Side-chain swaps in a minibinder against a bacterial thioesterase

The target, a Tol-pal system-associated acyl-CoA thioesterase from Acetobacteraceae: MATHKIRFRVYYEDTDAGGIVYHARYLGFAERARSEAMRDADASVTELLNDFGLAFVVRQASIRYRSPLRLDDEMEIETALEAMTPTRLKLQQTVRNFSKGNETAVVIDVELACLSAETMKPAKIPPRWCDAVRKLEAGEV

The starting binder, 64 residues long: GSKYKIESSKDPNGYLIVDVYDENGVLVLRLKIEKKPDEVKVDIIFNGPLTIKEIEEILKLVLQ

Here is the predicted structure of the unmutated complex.
Amino acid sequence: MATHKIRFRVYYEDTDAGGIVYHARYLGFAERARSEAMRDADASVTELLNDFGLAFVVRQASIRYRSPLRLDDEMEIETALEAMTPTRLKLQQTVRNFSKGNETAVVIDVELACLSAETMKPAKIPPRWCDAVRKLEAGEV
Amino acid sequence: GSKYKIESSKDPNGYLIVDVYDENGVLVLRLKIEKKPDEVKVDIIFNGPLTIKEIEEILKLVLQ
Repeated sequence: MATHKIRFRVYYEDTDAGGIVYHARYLGFAERARSEAMRDADASVTELLNDFGLAFVVRQASIRYRSPLRLDDEMEIETALEAMTPTRLKLQQTVRNFSKGNETAVVIDVELACLSAETMKPAKIPPRWCDAVRKLEAGEV
Repeated sequence: GSKYKIESSKDPNGYLIVDVYDENGVLVLRLKIEKKPDEVKVDIIFNGPLTIKEIEEILKLVLQ
């Protein structure tokens, strides 16, 4: 599987009063992970916005919470492409607890739409960003 | 108070459905929550573009 991996540490700001990462926070970590995947492929989200007036926006998400991360845990987020159309991306982002044997903690299936930032209407993903996303494809079928 | 109005219900299979509306009565997102012994699954459909920060804000209200 050809995927992107990045690590984040859990800090106080990420946790609730019980000391675990609050449920919604994983969407923020996931957004950072996919933004860094695109940057690493020389196709940053800021270039997409500034040079093309386009942005990726979340349209659907399916999140499976299996186990919590806690203060000072380090997570590894693996981002993989599941499907792409001219205007949409489907990604699977797997959050593993690197501090605890890299066990799978949260699985996020996210669908993104490419939109014009000015009109908020669907727009085609430019070729350079399509190429960047394809680098996240699983290996040979 | 909150600028969002939250309504919950059950679907025919007993899953918790949460609808979130803005101050104009427009649906901004819908959640379906399925609790299992070893995982909680949350499906979210967004009705309009929201930033991740806005989504986190809403989900803190709903998943509390």

The binder's fourth strand pairs with a target strand running from V57 to Y65, while its helix lies against a target helix bearing H23, A24, R25, L27, G28 and E31. All structures, and all judgments of whether binding rises, falls or holds, are computed rather than measured. Each mutant is built on and compared with the reference, the best design so far. Swaps always name binder residues.

In K36L/V40L/F46I, K36 has no steady contact, V40 pairs with the backbone of target Y65, and F46 lies against target V58, R59 and Q60. With these swaps in place, the binder is predicted to outbind the starting design, and it becomes the reference. L40 adds side-chain packing on target Y65, I46 gives up target Q60, and L36 stays clear. Filling space beside the tyrosine may help, though the swaps are not separated here.

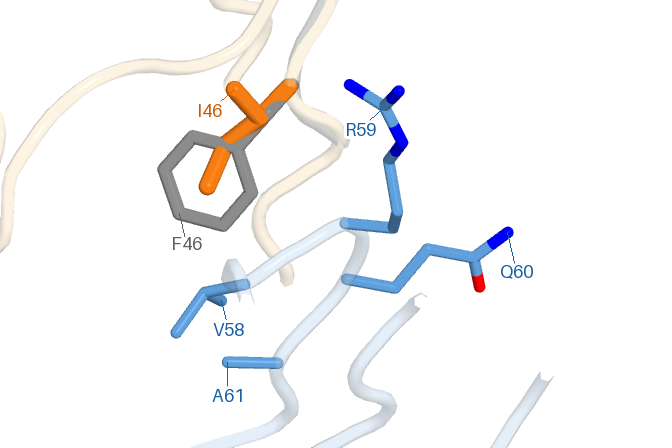
F46I beside target V58, R59, Q60 and A61, with the old side chain gray, the new one orange and the target blue. Dashes in these pictures mark polar contacts in a single prediction; a bond that most other predictions lack is treated as absent in the text.

D43I/I52M/L59N alters a hydrogen bond to target S62 and packing on target E31 and A24, respectively. Together the swaps push predicted binding downward. M52 reaches further, to target L27 and V58, but I43 cannot hydrogen-bond to the serine and N59 only grazes the target helix. Those losses plausibly outweigh the gain.

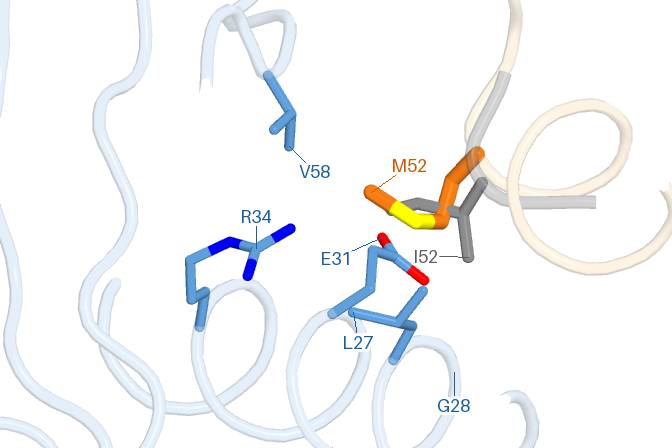
I52M with target L27, G28, E31, R34 and V58.

I46T/I52V/I55R replaces isoleucines that rest on target V58 and R59, meet target E31, and brush target L27 and V58, respectively. The combination greatly weakens the modelled interaction. T46 keeps only its backbone bond, V52 still meets target E31, and R55 presses on target V58. A charge beside that hydrophobic residue may be costly.

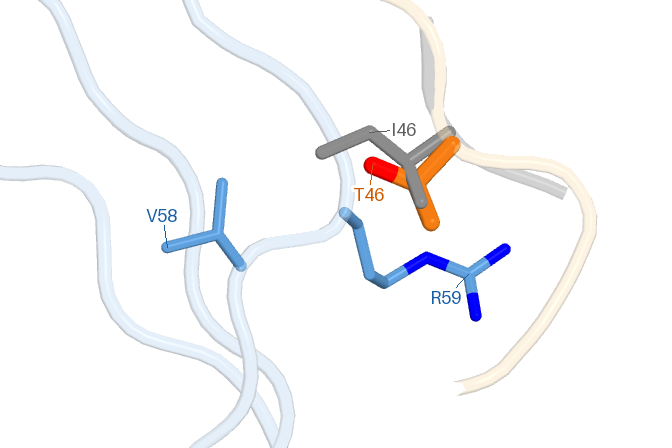
I46T beside target V58 and R59.

In V42D/I52K/Q64T, V42 pairs with target I63 and packs on Y65, I52 meets target E31, and Q64 touches target Y22 and H23. The mutant's predicted affinity comes out far behind the reference, and no reliable bound arrangement emerges. Burying an aspartate where valine met an aromatic ring is one likely cause.

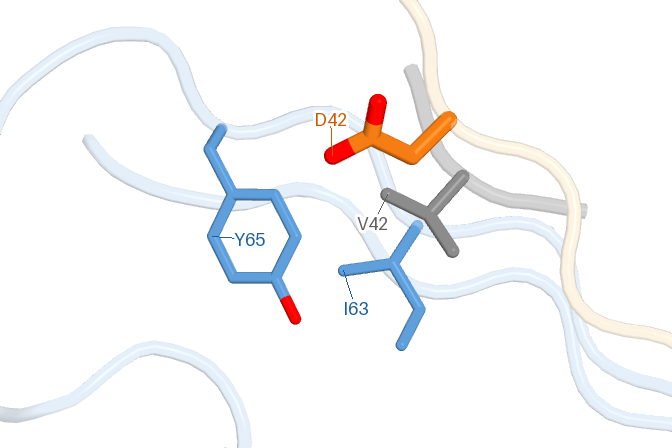
V42D, laid onto the reference pose, with target I63 and Y65.

I46F/K60E restores phenylalanine over target V58 and R59 and reverses a charge that scarcely reaches target A24. Computed affinity worsens. F46 regains target Q60 and E60 remains peripheral, while binder I44 loses its packing on target A61. The ring may fit the paired strands less well than isoleucine.

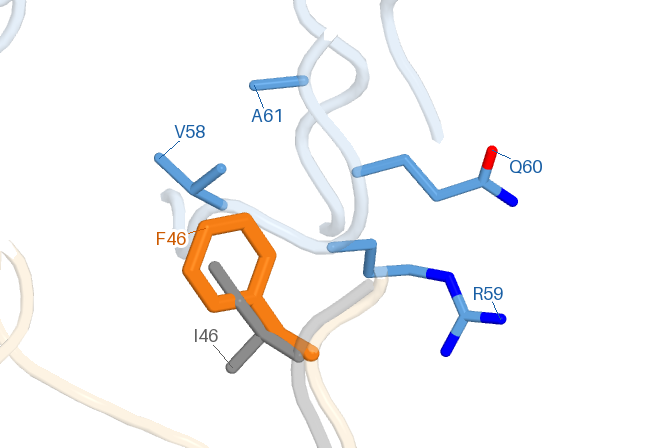
I46F with target V58, R59, Q60 and A61.

K41P/I55F/E56S changes K41, which lies along target R64, the lightly engaged I55, and E56, which packs on target A24, forms a salt bridge with R25 and hydrogen-bonds to the G28 backbone. This binder is predicted to fall far short of the reference, and cannot be placed with confidence. Proline lacks a backbone NH and may distort the pairing strand, though the other swaps could contribute.

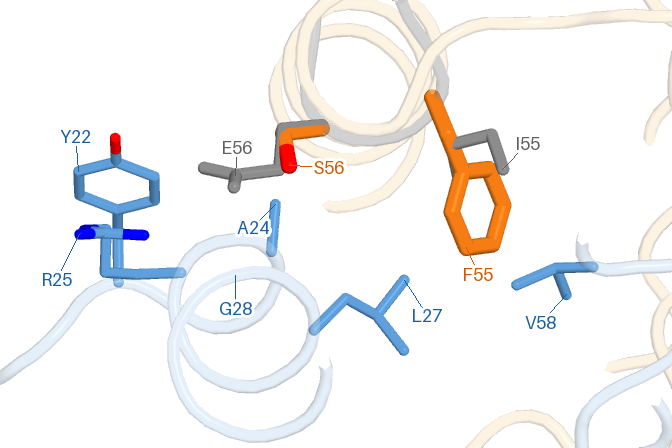
E56S and I55F, laid onto the reference pose, with target Y22, A24, R25, L27, G28 and V58.

E39D/L40Y/E56R involves the acids that bridge to target R66 and R25, along with the leucine on target Y65. The swaps drive predicted binding sharply downward, leaving no trustworthy model of the complex. R56 may repel target R25, and Y40 may be awkward to accommodate.

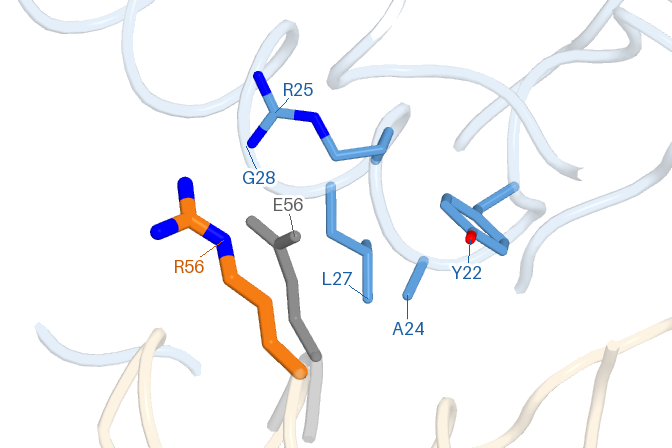
E56R with target Y22, A24, R25, L27 and G28.

E39D/I52N shortens the acid lying against target R64 and R66 and makes the side chain on target E31 polar. The pair leaves the modelled interaction about as strong as before, so the reference stays. D39 bridges to both arginines, and N52 hydrogen-bonds to target E31 and the backbone of target F56 and V58. Polar partners seem to make asparagine tolerable here, and E39D alone is unlikely to explain the previous result.

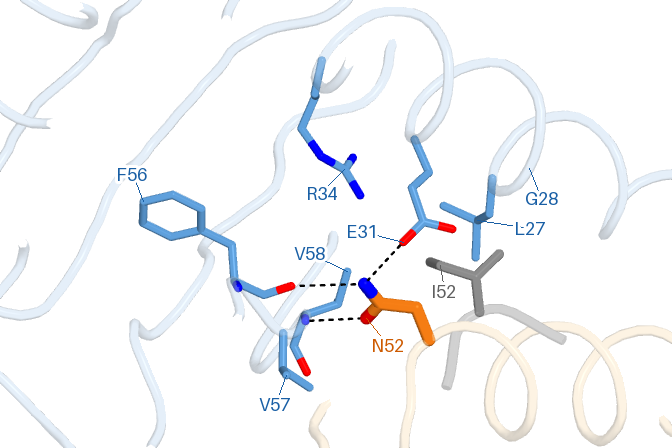
I52N with target L27, G28, E31, R34, F56, V57 and V58.

E39K/K41R/E56Q removes the acids paired with target R66 and R25 and changes the lysine along target R64. Its predicted affinity comes out behind the reference. Both salt bridges vanish, Q56 bonds to the backbone of target A24, and R41 reaches target S62 but sits close to R64. Added positive charge probably suits this arginine-rich surface poorly.

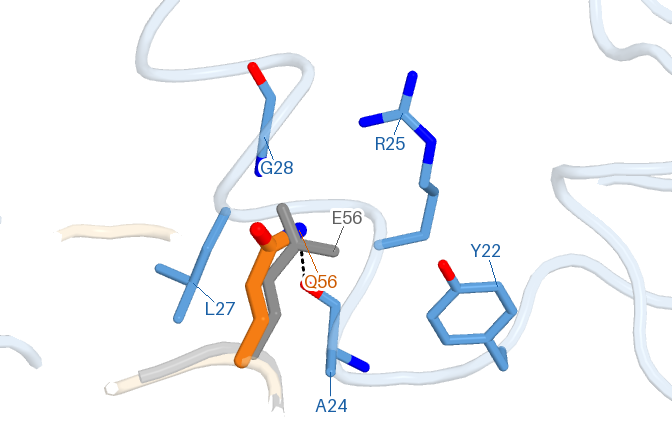
E56Q with target Y22, A24, R25, L27 and G28.

I44M/I46F changes the strand residues resting on target A61 and on target V58 and R59. Computed affinity declines. Both keep their backbone bonds, with M44 shifting to target L27 and I63 and F46 adding target Q60. The contacts offer no clear explanation, although phenylalanine again accompanies a loss.

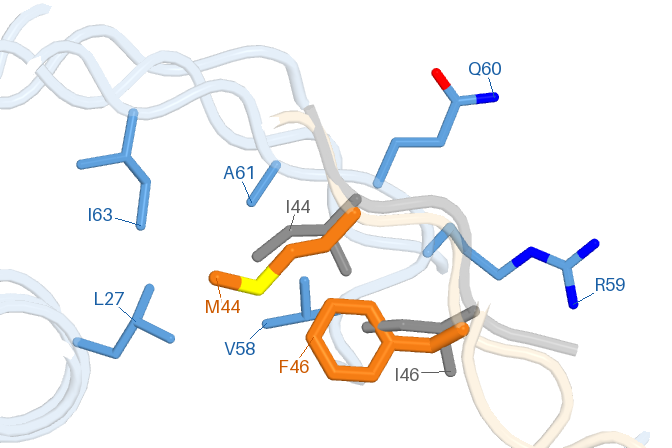
I44M and I46F with target L27, V58, R59, Q60, A61 and I63.

K41I/D43W/E56W puts hydrophobic groups in place of charged residues that touch target R64, S62 and R25, respectively. The binder is expected to underperform the reference by a wide margin. The new side chains all touch the target, but the hydrogen bond to target S62 and the bridge to target R25 disappear. Tryptophan's bulk apparently does not repay those losses.

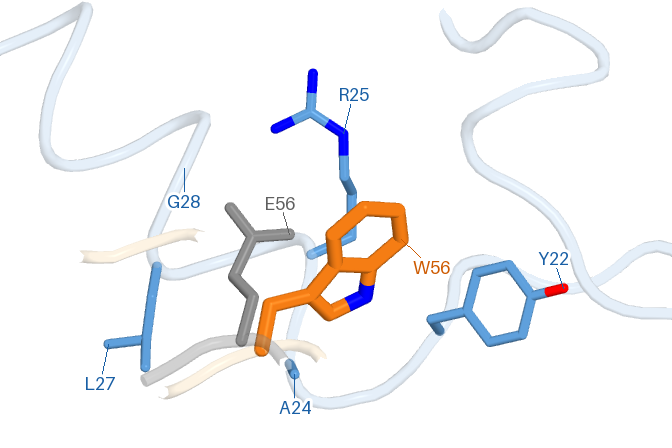
E56W with target Y22, A24, R25, L27 and G28.

I46F/E56M changes the isoleucine on target V58 and R59 and the glutamate bridging to target R25. The pair lowers predicted binding. M56 packs on target A24 and R25, F46 adds target Q60, and binder I44 again slips off target A61. Either swap could be responsible, but every return to F46 has lost ground.

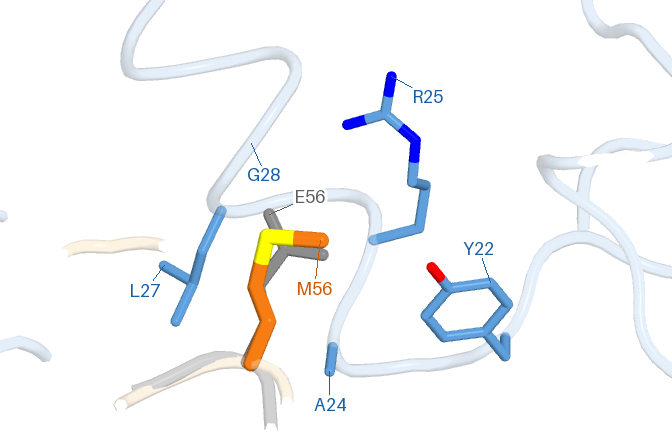
E56M with target Y22, A24, R25, L27 and G28.

L40F/E56L/K60Q alters the packing on target Y65, the same salt bridge, and a lysine skimming target A24. The modelled interaction is essentially unchanged, and the reference stands. F40 adds target H23, L56 covers target L27 and G28, and Q60 meets target Y22. Fresh packing, it seems, can offset losing the bridge.

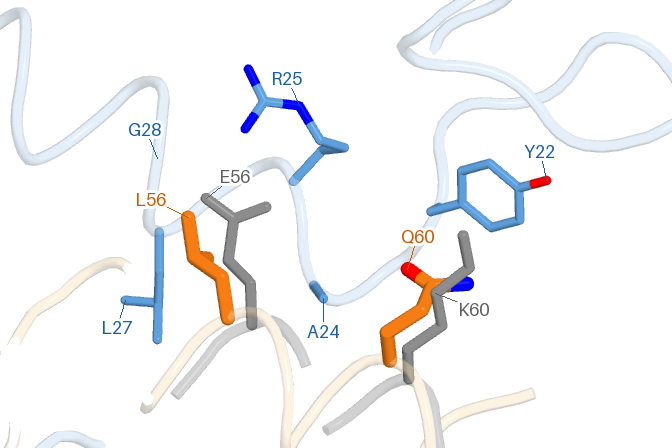
E56L and K60Q with target Y22, A24, R25, L27 and G28.

In I46Y/G48D/L63N, I46 rests on target V58 and R59, the G48 backbone bonds to target R59, and L63 packs on target H23. Predicted affinity falls behind the reference. Y46 and D48 only graze target R59, and N63 has no steady contact. Binder N47 picks up hydrogen bonds nearby, apparently too little to compensate.

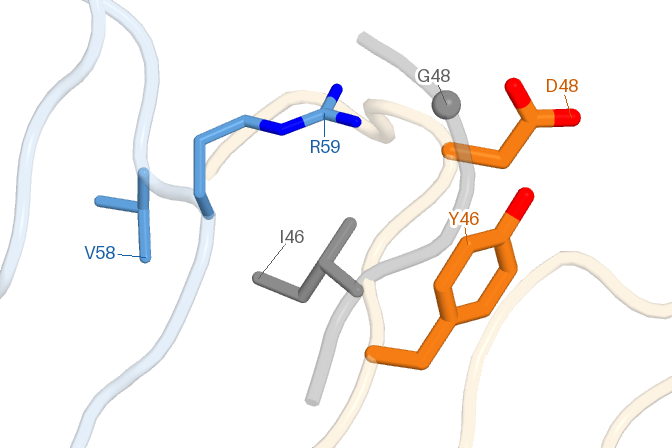
I46Y and G48D beside target V58 and R59.

I46T/E56M revisits the isoleucine on target V58 and R59 and the glutamate on target A24, R25 and G28. Computed affinity improves, and this mutant becomes the reference. T46 hydrogen-bonds to the backbone of target V58 and R59, while M56 spreads across target A24, R25, L27 and G28. It differs from I46F/E56M only at position 46, so threonine is favored over phenylalanine here, plausibly because its hydroxyl reinforces the strand pairing. In I46T/I52V/I55R that hydroxyl made no such bonds, suggesting that its value depends on its neighbors.

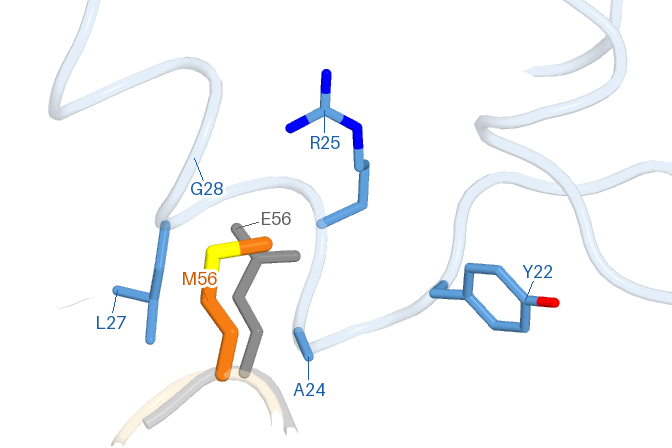
E56M against target Y22, A24, R25, L27 and G28.

In I6L/D38T/K60S, I6 has no steady contact, D38 is barely within reach of target Y65 and R66, and K60 now packs on target Y22. This binder is predicted to outbind the reference, and its swaps are kept. L6 and T38 add no contacts, S60 only skims target A24, and binder Q64 gains a backbone bond with target H23. The helix end may settle better, but the contacts say little about which swap matters.

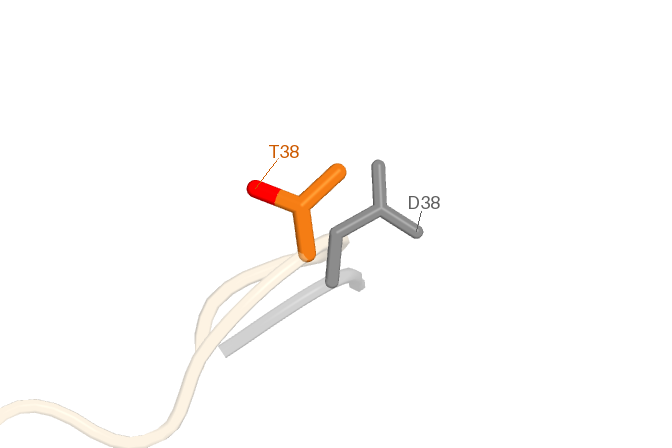
D38T, with no target residue close enough to be drawn.

The best design carries I6L/K36L/D38T/V40L/F46T/E56M/K60S. Its interface is modelled with confidence, and its predicted binding is far better than that of the starting binder.

Its sequence: GSKYKLESSKDPNGYLIVDVYDENGVLVLRLKIEKLPTELKVDIITNGPLTIKEIMEILSLVLQ

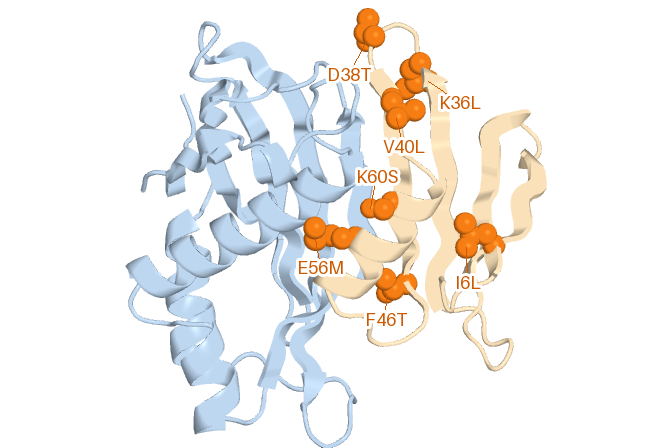
The whole final complex, with the target pale blue, the binder pale orange and the side chains that differ from the start as orange spheres.

The predictions favor an unbroken strand in which binder positions 40, 42, 44 and 46 pair with target Y65, I63, A61 and R59. Along it they prefer an acid at 39 for target R66, hydrophobic residues at 40 and 42 for target Y65, aspartate at 43 for target S62, isoleucine at 44, and threonine at 46 when methionine occupies 56. Against the target helix they favor that methionine, isoleucine at 52 and 55, and leucine at 59 and 63, with asparagine apparently tolerated at 52.

Since the swaps came in groups, the warnings are less certain. The predictions disfavor aromatic rings at 46, tryptophan at 43 or 56, proline within the pairing strand, charge at 42 or 55, and added positive charge facing the target's arginines.